Reading an antibody interface with a DUF3617 family protein

The target is a DUF3617 family protein from Sphingomonadaceae, possibly just one domain of it. Its site includes a hairpin from Gln113 to Val125, which turns at Ala117 and Gly118 and presents Val115, Pro120, Phe121 and Met123. Nearby lie a charged stretch from Asp44 to Arg52, a loop around Ala66, and His95 and Arg97.

Target sequence: MAVMLAATLLGPALASAMPPVRDAVLPRLAVLGRIQPGLWALRDREPDGRTRQQCIVDPDMFVQLAHPGPRCQRFVIDDQPVTGTVHYSCPGAGHGRTTIRLETPALIQIDSQGVTAGAPFSMAVEGRRLGDCPAAGRRRR

The binder is an antibody Fv. Its residues are marked HC for heavy chain or LC for light chain, and unmarked residues belong to the target. Numbering is sequential along each chain.

Starting design: VH: QVQLVQSGAEVKKPGASVKVSCKASGYTFLDYYMHWVRQAPGQRPEWMGWINPRDGTAKYSQKFQDRVNLTRDTSASTVFMELINLRFEDTAIYYCIRHGGGYPWGQGTLVTVSS VL: EIVLTQSPLSLPVTLGQPASISCRSSQDLYLGFFGSRLNWFQQRPGQSPRRLIYKASNRDSGVPDRFSGSGSGTDFTLRISRVEAEDIGVYYCMQSLQAPYTFGQGTRLEIK

The two are predicted to dock like this:
């Protein structure tokens, strides 16, 4: 019996990049497997919405844009090949319900609603992949 | 297109209660929180609380938490605001507001408290 | 609770002239990805409020480009570059950072 409990030190996003058996307990959306990692432009679909760039080393990061940090608990609501909906819960920090729709492996639509900082949020973001993450631009979020 | 249609004006006596309805259409009802705000004559709007229509959980302003109750009927795409133990200062226009997407407001419901 | 203080409270202007409204918050309204949680609403006589500006500077859909918002942290401004007759009403700033959500006192815009 391997001391798989050592892998219980699974923590932040670094440890969440496709780790071992502990991730099998946490539900995952099939659509995330079809999304290409890399440098992404994230555009707020609201009028005059701003675009920001972000290095996405793991597409799972798109689920929790409103709660950046460690991967929170997930509950899959709908899981289709090119669209998926998940509820996530971050005890003490809030929760959200995120729908990801894949148009191509480099073009996605993200809709998320929930609570952050004790207040409701609503997010509608278009993601477009620009290319590979820059070597100097490999960033921790 | 998003529409929030509220129930009609009400006249109540002090100590009574009122229940205002807000029927939503033009969007997926369960996907958006609903706020309630009131505005007394000549005053700024005052936030009362929100409800998550999916599970019925709500958060209330501390000022109102002992007197306000927010509920919903998911089959009718309708939220309700009940305010009990009415006082003269509760005379106001009450609004429902969908969270997000431009914050569409209902048309308002005048509640008048008079003896 | 976050206090928003508007200035001026009454703003008479001549048609075609600019107008400027200030809103000061008792605390910083910045929330990362969501930007500054400061909104501007217009309430025309007899109507419900309508959002004009969100995230301090973004115009909402259908809002004429003569309306602009600026500011960050605790100090925010709504500007109308050329006031039109339809702009008469009360303007509120509102914070959506945390409950209880709060409004400024309102600025009544009137034509001289």

All structures and binding effects here come from computation rather than measurement. Each step is compared with the parent sequence, the best design up to that point.

Step 1. HC Tyr33, in CDR-H1, rests against Gly114, Val115 and Pro120. What does HC Y33Q do?

Prediction: The variant ranks far worse, and its position on the target becomes uncertain. A flexible, polar glutamine is probably a poor substitute for a broad ring over this nonpolar patch. The parent sequence stays.

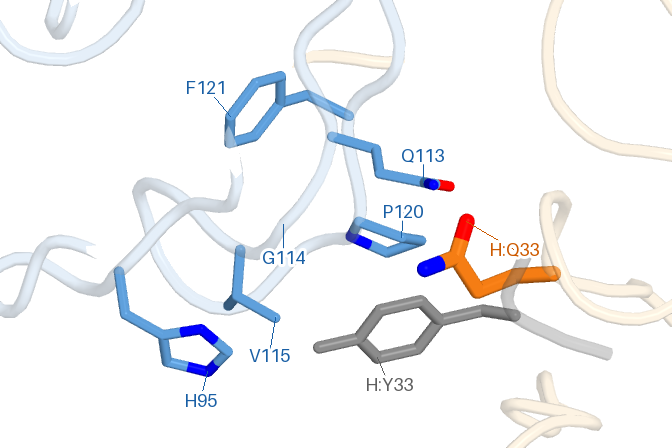
HC Y33Q near Gly114, Val115 and Pro120, with the old side chain gray, the new one orange and target residues blue. Dashes in these pictures mark polar contacts in a single prediction; the text follows the consensus of the predictions, so the two can differ.

Step 2. Next door, HC Tyr32 only grazes Ser122. How does HC Y32H fare?

Prediction: The ranking is essentially unchanged, and the substitution is not kept. Histidine brushes Gln113 instead, while elsewhere contacts with Gly118 appear and one with Arg97 goes. Neither ring seems to contribute much.

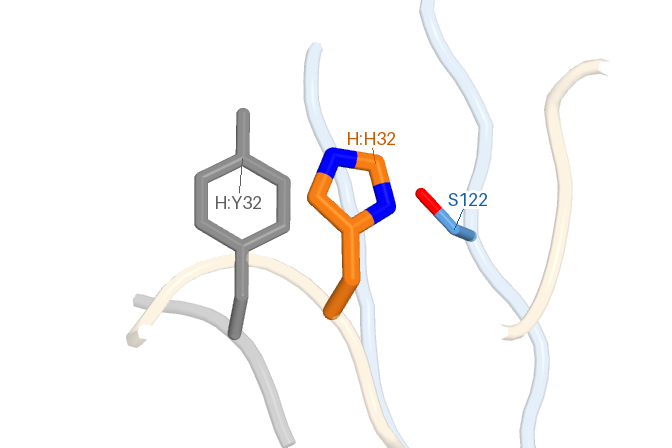
HC Y32H beside Ser122.

Step 3. LC Tyr101, in CDR-L3, lies against Ala119 and Pro120. What follows from LC Y101F, which removes its hydroxyl?

Prediction: This is a far better predicted binder and becomes the parent sequence. Phenylalanine keeps only the Ala119 contact, but HC Trp50 now also reaches Ala119, LC Gln98 meets Gly118, and LC Ala99 forms a backbone-to-backbone hydrogen bond with Gly118. Losing the hydroxyl may let the hairpin tip settle closer to CDR-L3.

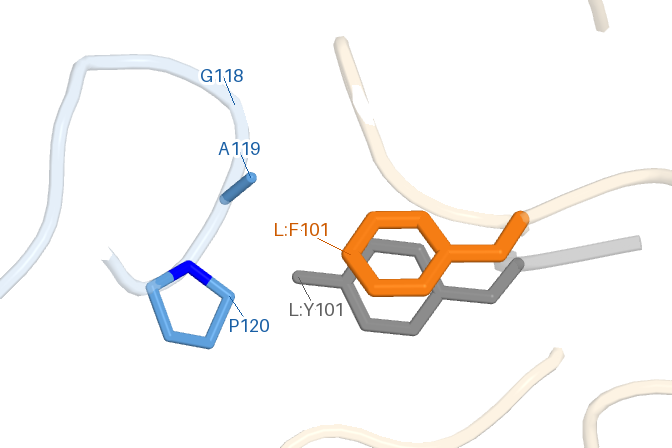
LC Y101F with Gly118, Ala119 and Pro120.

Step 4. LC Gly32, in CDR-L1, has no lasting contact with the target. What happens with LC G32E?

Prediction: It ranks far worse and is dropped. The glutamate reaches Pro68, a new contact that does not explain the setback.

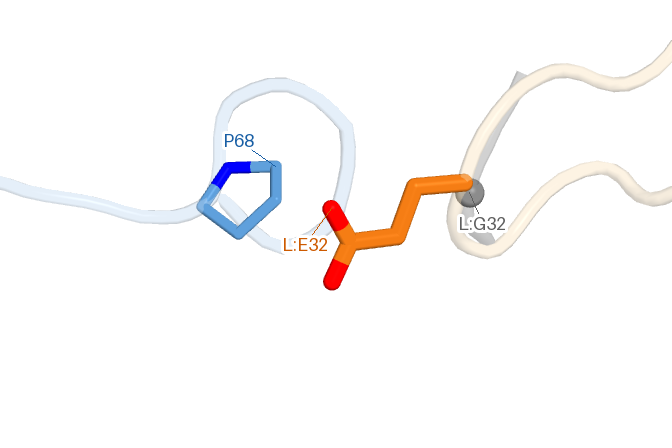
LC G32E near Pro68.

Step 5. LC Phe34 sits against Ala66, Phe121 and Met123. What is the effect of LC F34D?

Prediction: The substitution is predicted to weaken binding and is set aside. Aspartate holds none of these contacts, and LC Gln98 leaves Gly118. A short, charged side chain is probably unable to cover this hydrophobic cluster.

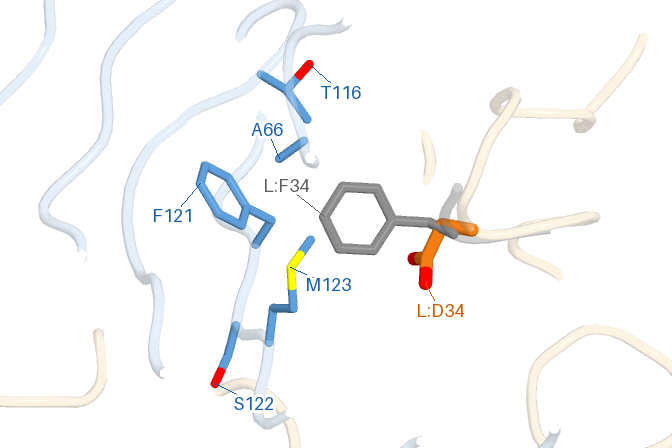
LC F34D with Ala66, Phe121 and Met123.

Step 6. LC Leu31 touches Thr116, and LC Phe101 touches Ala119. LC Tyr54, a framework residue, leans on Glu46 and hydrogen bonds to the Pro47 backbone, while LC Asp60 skims Pro47. How does LC L31F/Y54Q/D60A/F101Y compare?

Prediction: The combination ranks far worse and is discarded. LC Phe31 and LC Tyr101 keep the same partners, but LC Gln54 loses the hydrogen bond and scarcely reaches Glu46, and LC Ala60 has no stable contact. HC Trp50 leaves Ala119, although LC Arg59 gains a salt bridge with Asp48. Undoing step 3 plausibly contributes, but the four effects cannot be separated.

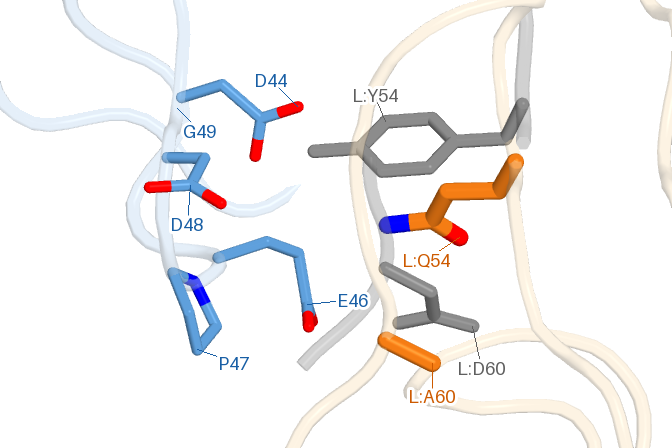
LC Y54Q/D60A beside Glu46, Pro47 and Asp48.

Step 7. LC Tyr54 contacts Glu46 and the Pro47 backbone, in an acidic loop. What does LC Y54K do on its own?

Prediction: It is predicted to weaken binding greatly, so tyrosine stays. Lysine forms a salt bridge with Glu46, but the Pro47 hydrogen bond goes, as do the LC Ser61 contact with Pro47 and two contacts at the hairpin tip. The rigid ring and its hydroxyl seem to hold this loop better than a matching charge does.

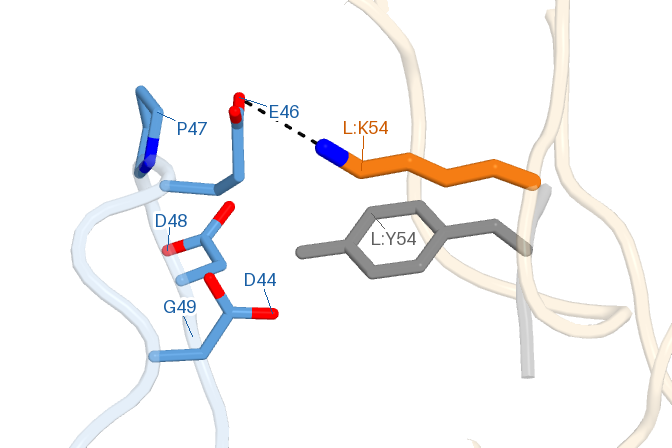
LC Y54K beside Asp44, Glu46, Pro47 and Asp48.

Step 8. HC His99, in CDR-H3, touches Pro120 and Phe121 and hydrogen bonds to the Pro120 backbone. What comes of HC H99M?

Prediction: The result is a far poorer predicted binder, with no reliable placement on the target, and it is not kept. A long, nonpolar side chain may fit badly against the exposed backbone here.

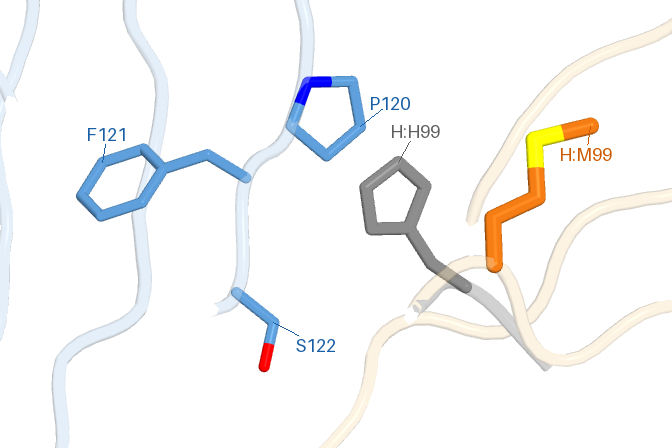
HC H99M with Pro120, Phe121 and Ser122.

Step 9. LC Leu31 lies against Thr116. How does LC L31K fare?

Prediction: It ranks far below the parent sequence, which stays. Lysine keeps the contact and adds a hydrogen bond to Thr116. The hairpin contacts rearrange, however: LC Gln98 and LC Ala99 lose Gly118, while HC Trp50 and HC Lys59 pick it up. Weaker anchoring by CDR-L3 may outweigh the new bond.

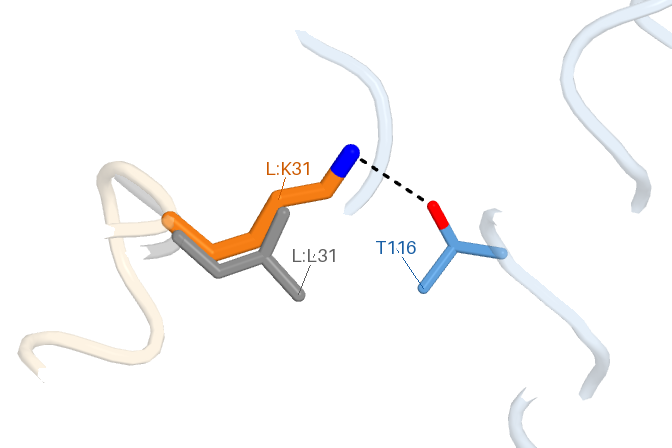
LC L31K beside Thr116.

Step 10. HC Tyr33 covers Gly114, Val115 and Pro120. What does HC Y33W change?

Prediction: The substitution is predicted to be tolerated, with no clear gain, so tyrosine remains. Tryptophan keeps all three contacts and adds His95 and Gln113. Together with step 1, this suggests that an aromatic face matters more than extra reach.

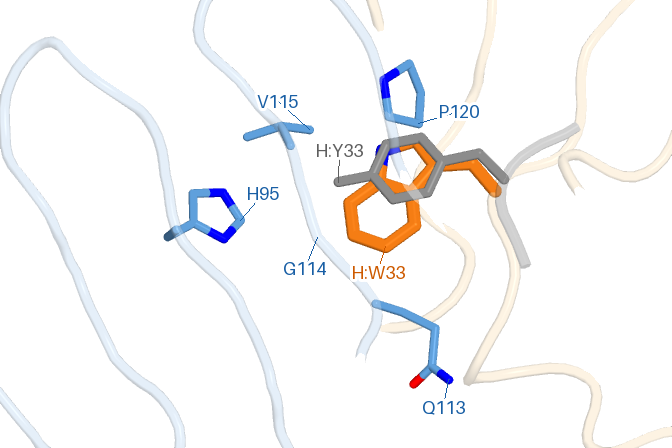
HC Y33W with His95, Gln113, Gly114, Val115 and Pro120.

Step 11. HC His99 contacts Phe121 and Pro120, including the latter's backbone. What is the outcome of HC H99N?

Prediction: The variant ranks better and becomes the parent sequence. Asparagine touches only Pro120, without the hydrogen bond, so the contacts alone do not explain the gain. Given the methionine result, a compact polar residue may simply fit this space best.

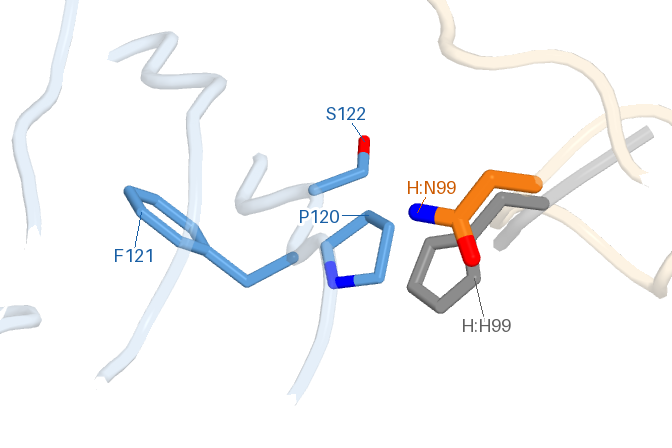
HC H99N with Pro120, Phe121 and Ser122.

Step 12. The backbone of LC Ala99 hydrogen bonds to that of Gly118. What happens with LC A99Y?

Prediction: It is predicted to be severely damaging and is dropped. No dependable binding geometry emerges. A large ring may crowd a place where the two backbones approach closely.

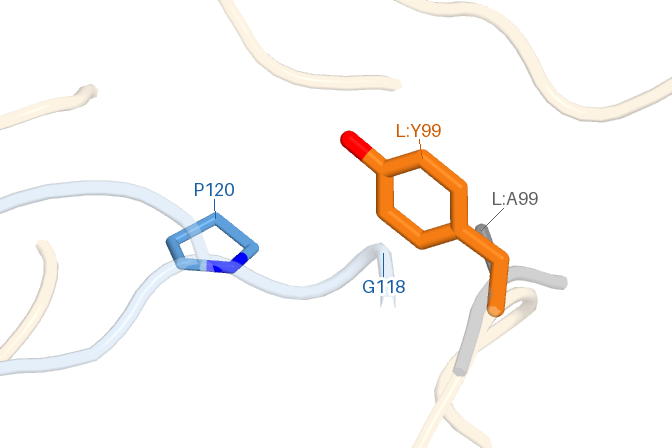
LC A99Y near Gly118 and Pro120.

Step 13. HC Arg54 lies against the like-charged Arg97, HC Asn99 touches Pro120, LC Gly32 has no settled partner, and LC Phe101 touches Ala119. How does HC R54K/N99D with LC G32F/F101L compare?

Prediction: This set ranks worse and is not adopted. The binder shifts on the target. HC Lys54 loses the packing but remains near the charge of Arg97, HC Asp99 still touches Pro120, LC Phe32 reaches Pro68, and LC Leu101 only grazes Ala119. HC Tyr33 also loses Gly114. The shift may be the cost, but no single substitution can be blamed.

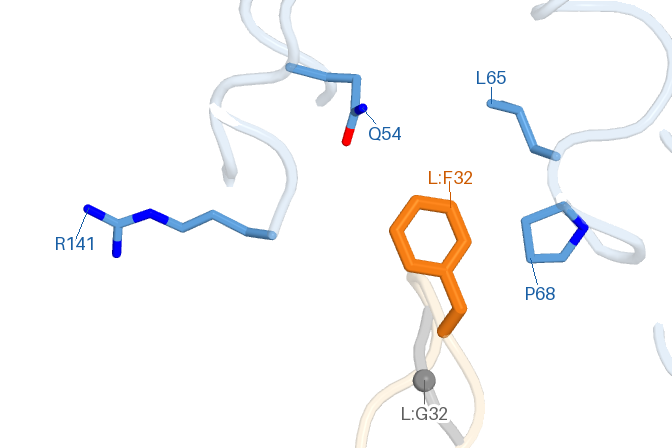
LC G32F near Leu65 and Pro68.

Step 14. HC Ala58 and LC Gly32 make no lasting target contacts, while LC Leu31 touches Thr116 and LC Phe101 touches Ala119. What does HC A58T with LC L31H/G32E/F101L do?

Prediction: The combination is predicted to strengthen binding, and all four substitutions enter the parent sequence. LC His31 lies against Ala66 and hydrogen bonds to its backbone. LC Glu32 touches Pro68 and makes a backbone hydrogen bond to Arg52. LC Leu101 keeps Ala119, and HC Thr58 has no steady partner. HC Trp50 trades Ala119 for Val115 and the Gly118 backbone.

A better-seated CDR-L1 could explain the gain, though credit belongs to the group. LC G32E ranks far worse alone in step 4, so its effect appears to depend on the surrounding sequence.

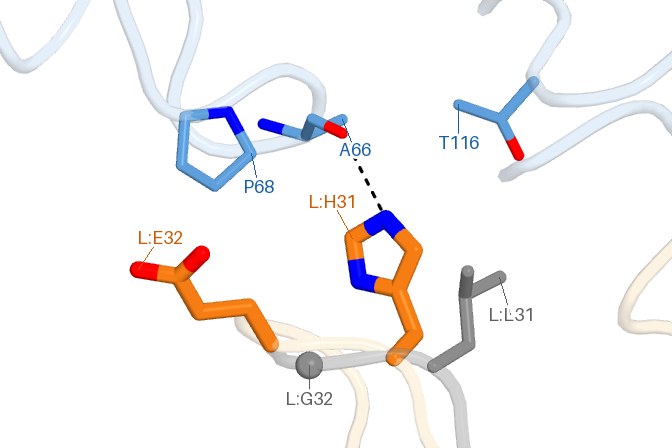
LC L31H/G32E with Ala66, Pro68 and Thr116.

Step 15. LC Phe33 contacts Arg52, Leu65, Met123 and Val125, and its backbone hydrogen bonds to Arg52. How does LC F33L fare?

Prediction: Leucine gives a poorer predicted binder, so phenylalanine stays. The smaller side chain touches Leu65, Ala66 and Met123, but Val125 and both interactions with Arg52 are lost. Spanning this pocket seems to take a ring as well as hydrophobicity.

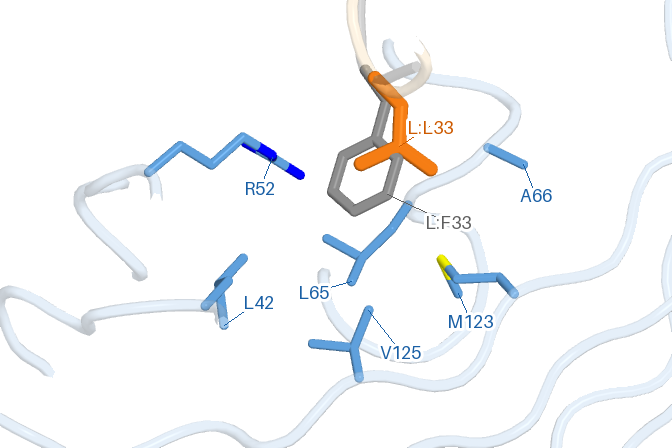
LC F33L with Arg52, Leu65, Ala66, Met123 and Val125.

Step 16. HC Asp31 brushes Gln113, HC Tyr32 rests against it, HC Arg54 meets Arg97, and LC Phe33 spans Arg52, Leu65, Met123 and Val125. What follows from HC D31E/Y32P/R54S with LC F33R?

Prediction: The variant ranks worse and is set aside. HC Glu31 and HC Pro32 only skim Gln113, and HC Ser54 hardly reaches Arg97. LC Arg33 keeps just Met123 and brings a positive charge close to Arg52. LC His31 loses Ala66, although LC Lys55 gains a salt bridge with Glu46. Losing the LC Phe33 ring is a likely contributor given step 15, but arginine is not tested alone.

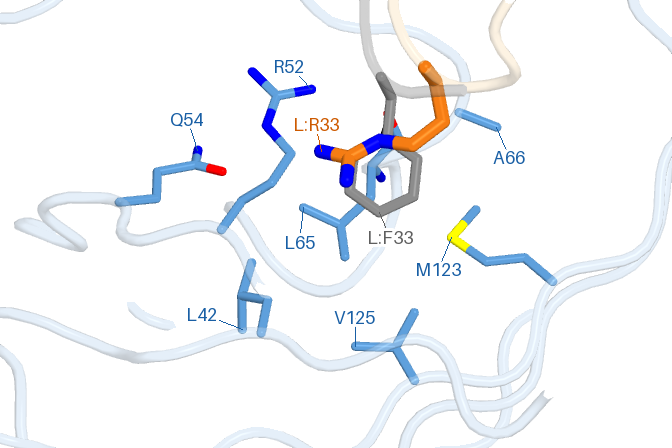
LC F33R with Arg52, Leu65, Met123 and Val125.

Step 17. LC Ala99 now touches Gly118 and shares a backbone hydrogen bond with Ala117. What does LC A99Y do in this parent sequence?

Prediction: It again ranks far worse and is not kept. This time tyrosine retains both interactions, so the contacts leave the loss unexplained. The two results nevertheless suggest that this position suits a small residue.

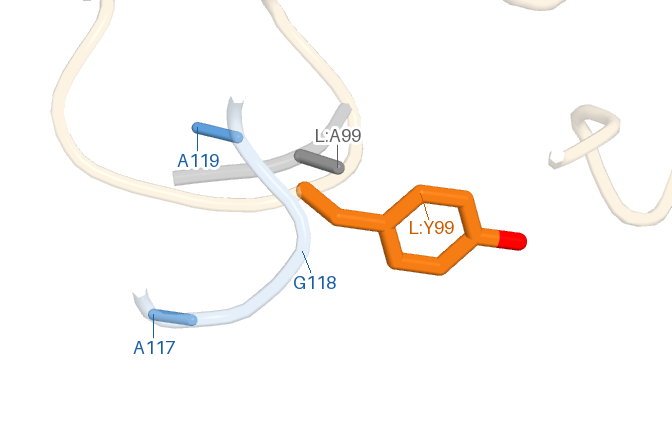
LC A99Y with Ala117, Gly118 and Ala119.

The best design overall comes from step 14. It carries HC A58T/H99N and LC L31H/G32E/Y101L, ranks far better than the starting design, and has a confidently predicted interface.

Final design: VH: QVQLVQSGAEVKKPGASVKVSCKASGYTFLDYYMHWVRQAPGQRPEWMGWINPRDGTTKYSQKFQDRVNLTRDTSASTVFMELINLRFEDTAIYYCIRNGGGYPWGQGTLVTVSS VL: EIVLTQSPLSLPVTLGQPASISCRSSQDLYHEFFGSRLNWFQQRPGQSPRRLIYKASNRDSGVPDRFSGSGSGTDFTLRISRVEAEDIGVYYCMQSLQAPLTFGQGTRLEIK

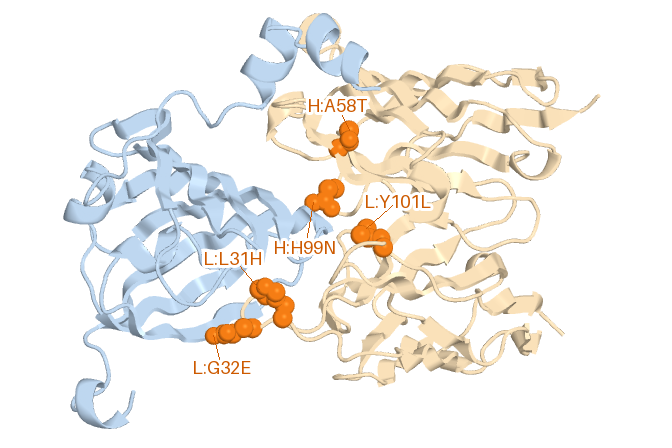
The whole final complex, with the target pale blue, the binder pale orange and side chains that differ from the start as orange spheres.

The predictions favor a binder that grips the hairpin with aromatic rings. HC position 33 calls for tyrosine or tryptophan over Val115 and Pro120, alongside HC His35 and HC Trp50, which are never varied. On the other side, they favor phenylalanine at LC positions 33 and 34, around Met123 and its neighbors. Near the hairpin tip, they prefer compact, polar asparagine at HC position 99, small alanine at LC position 99, and a hydrophobic side chain without a hydroxyl at LC position 101.

At the edge of the site, they favor LC Tyr54 against Glu46 and Pro47, with the untested LC Lys55 pairing with Asp44. LC His31 and LC Glu32 are supported only as part of their four-substitution group. The changes to avoid are trading the central rings for smaller or charged side chains, placing methionine at HC position 99 or a bulky ring at LC position 99, and putting lysine at LC position 31 or 54, where a new polar bond comes with weaker predicted binding.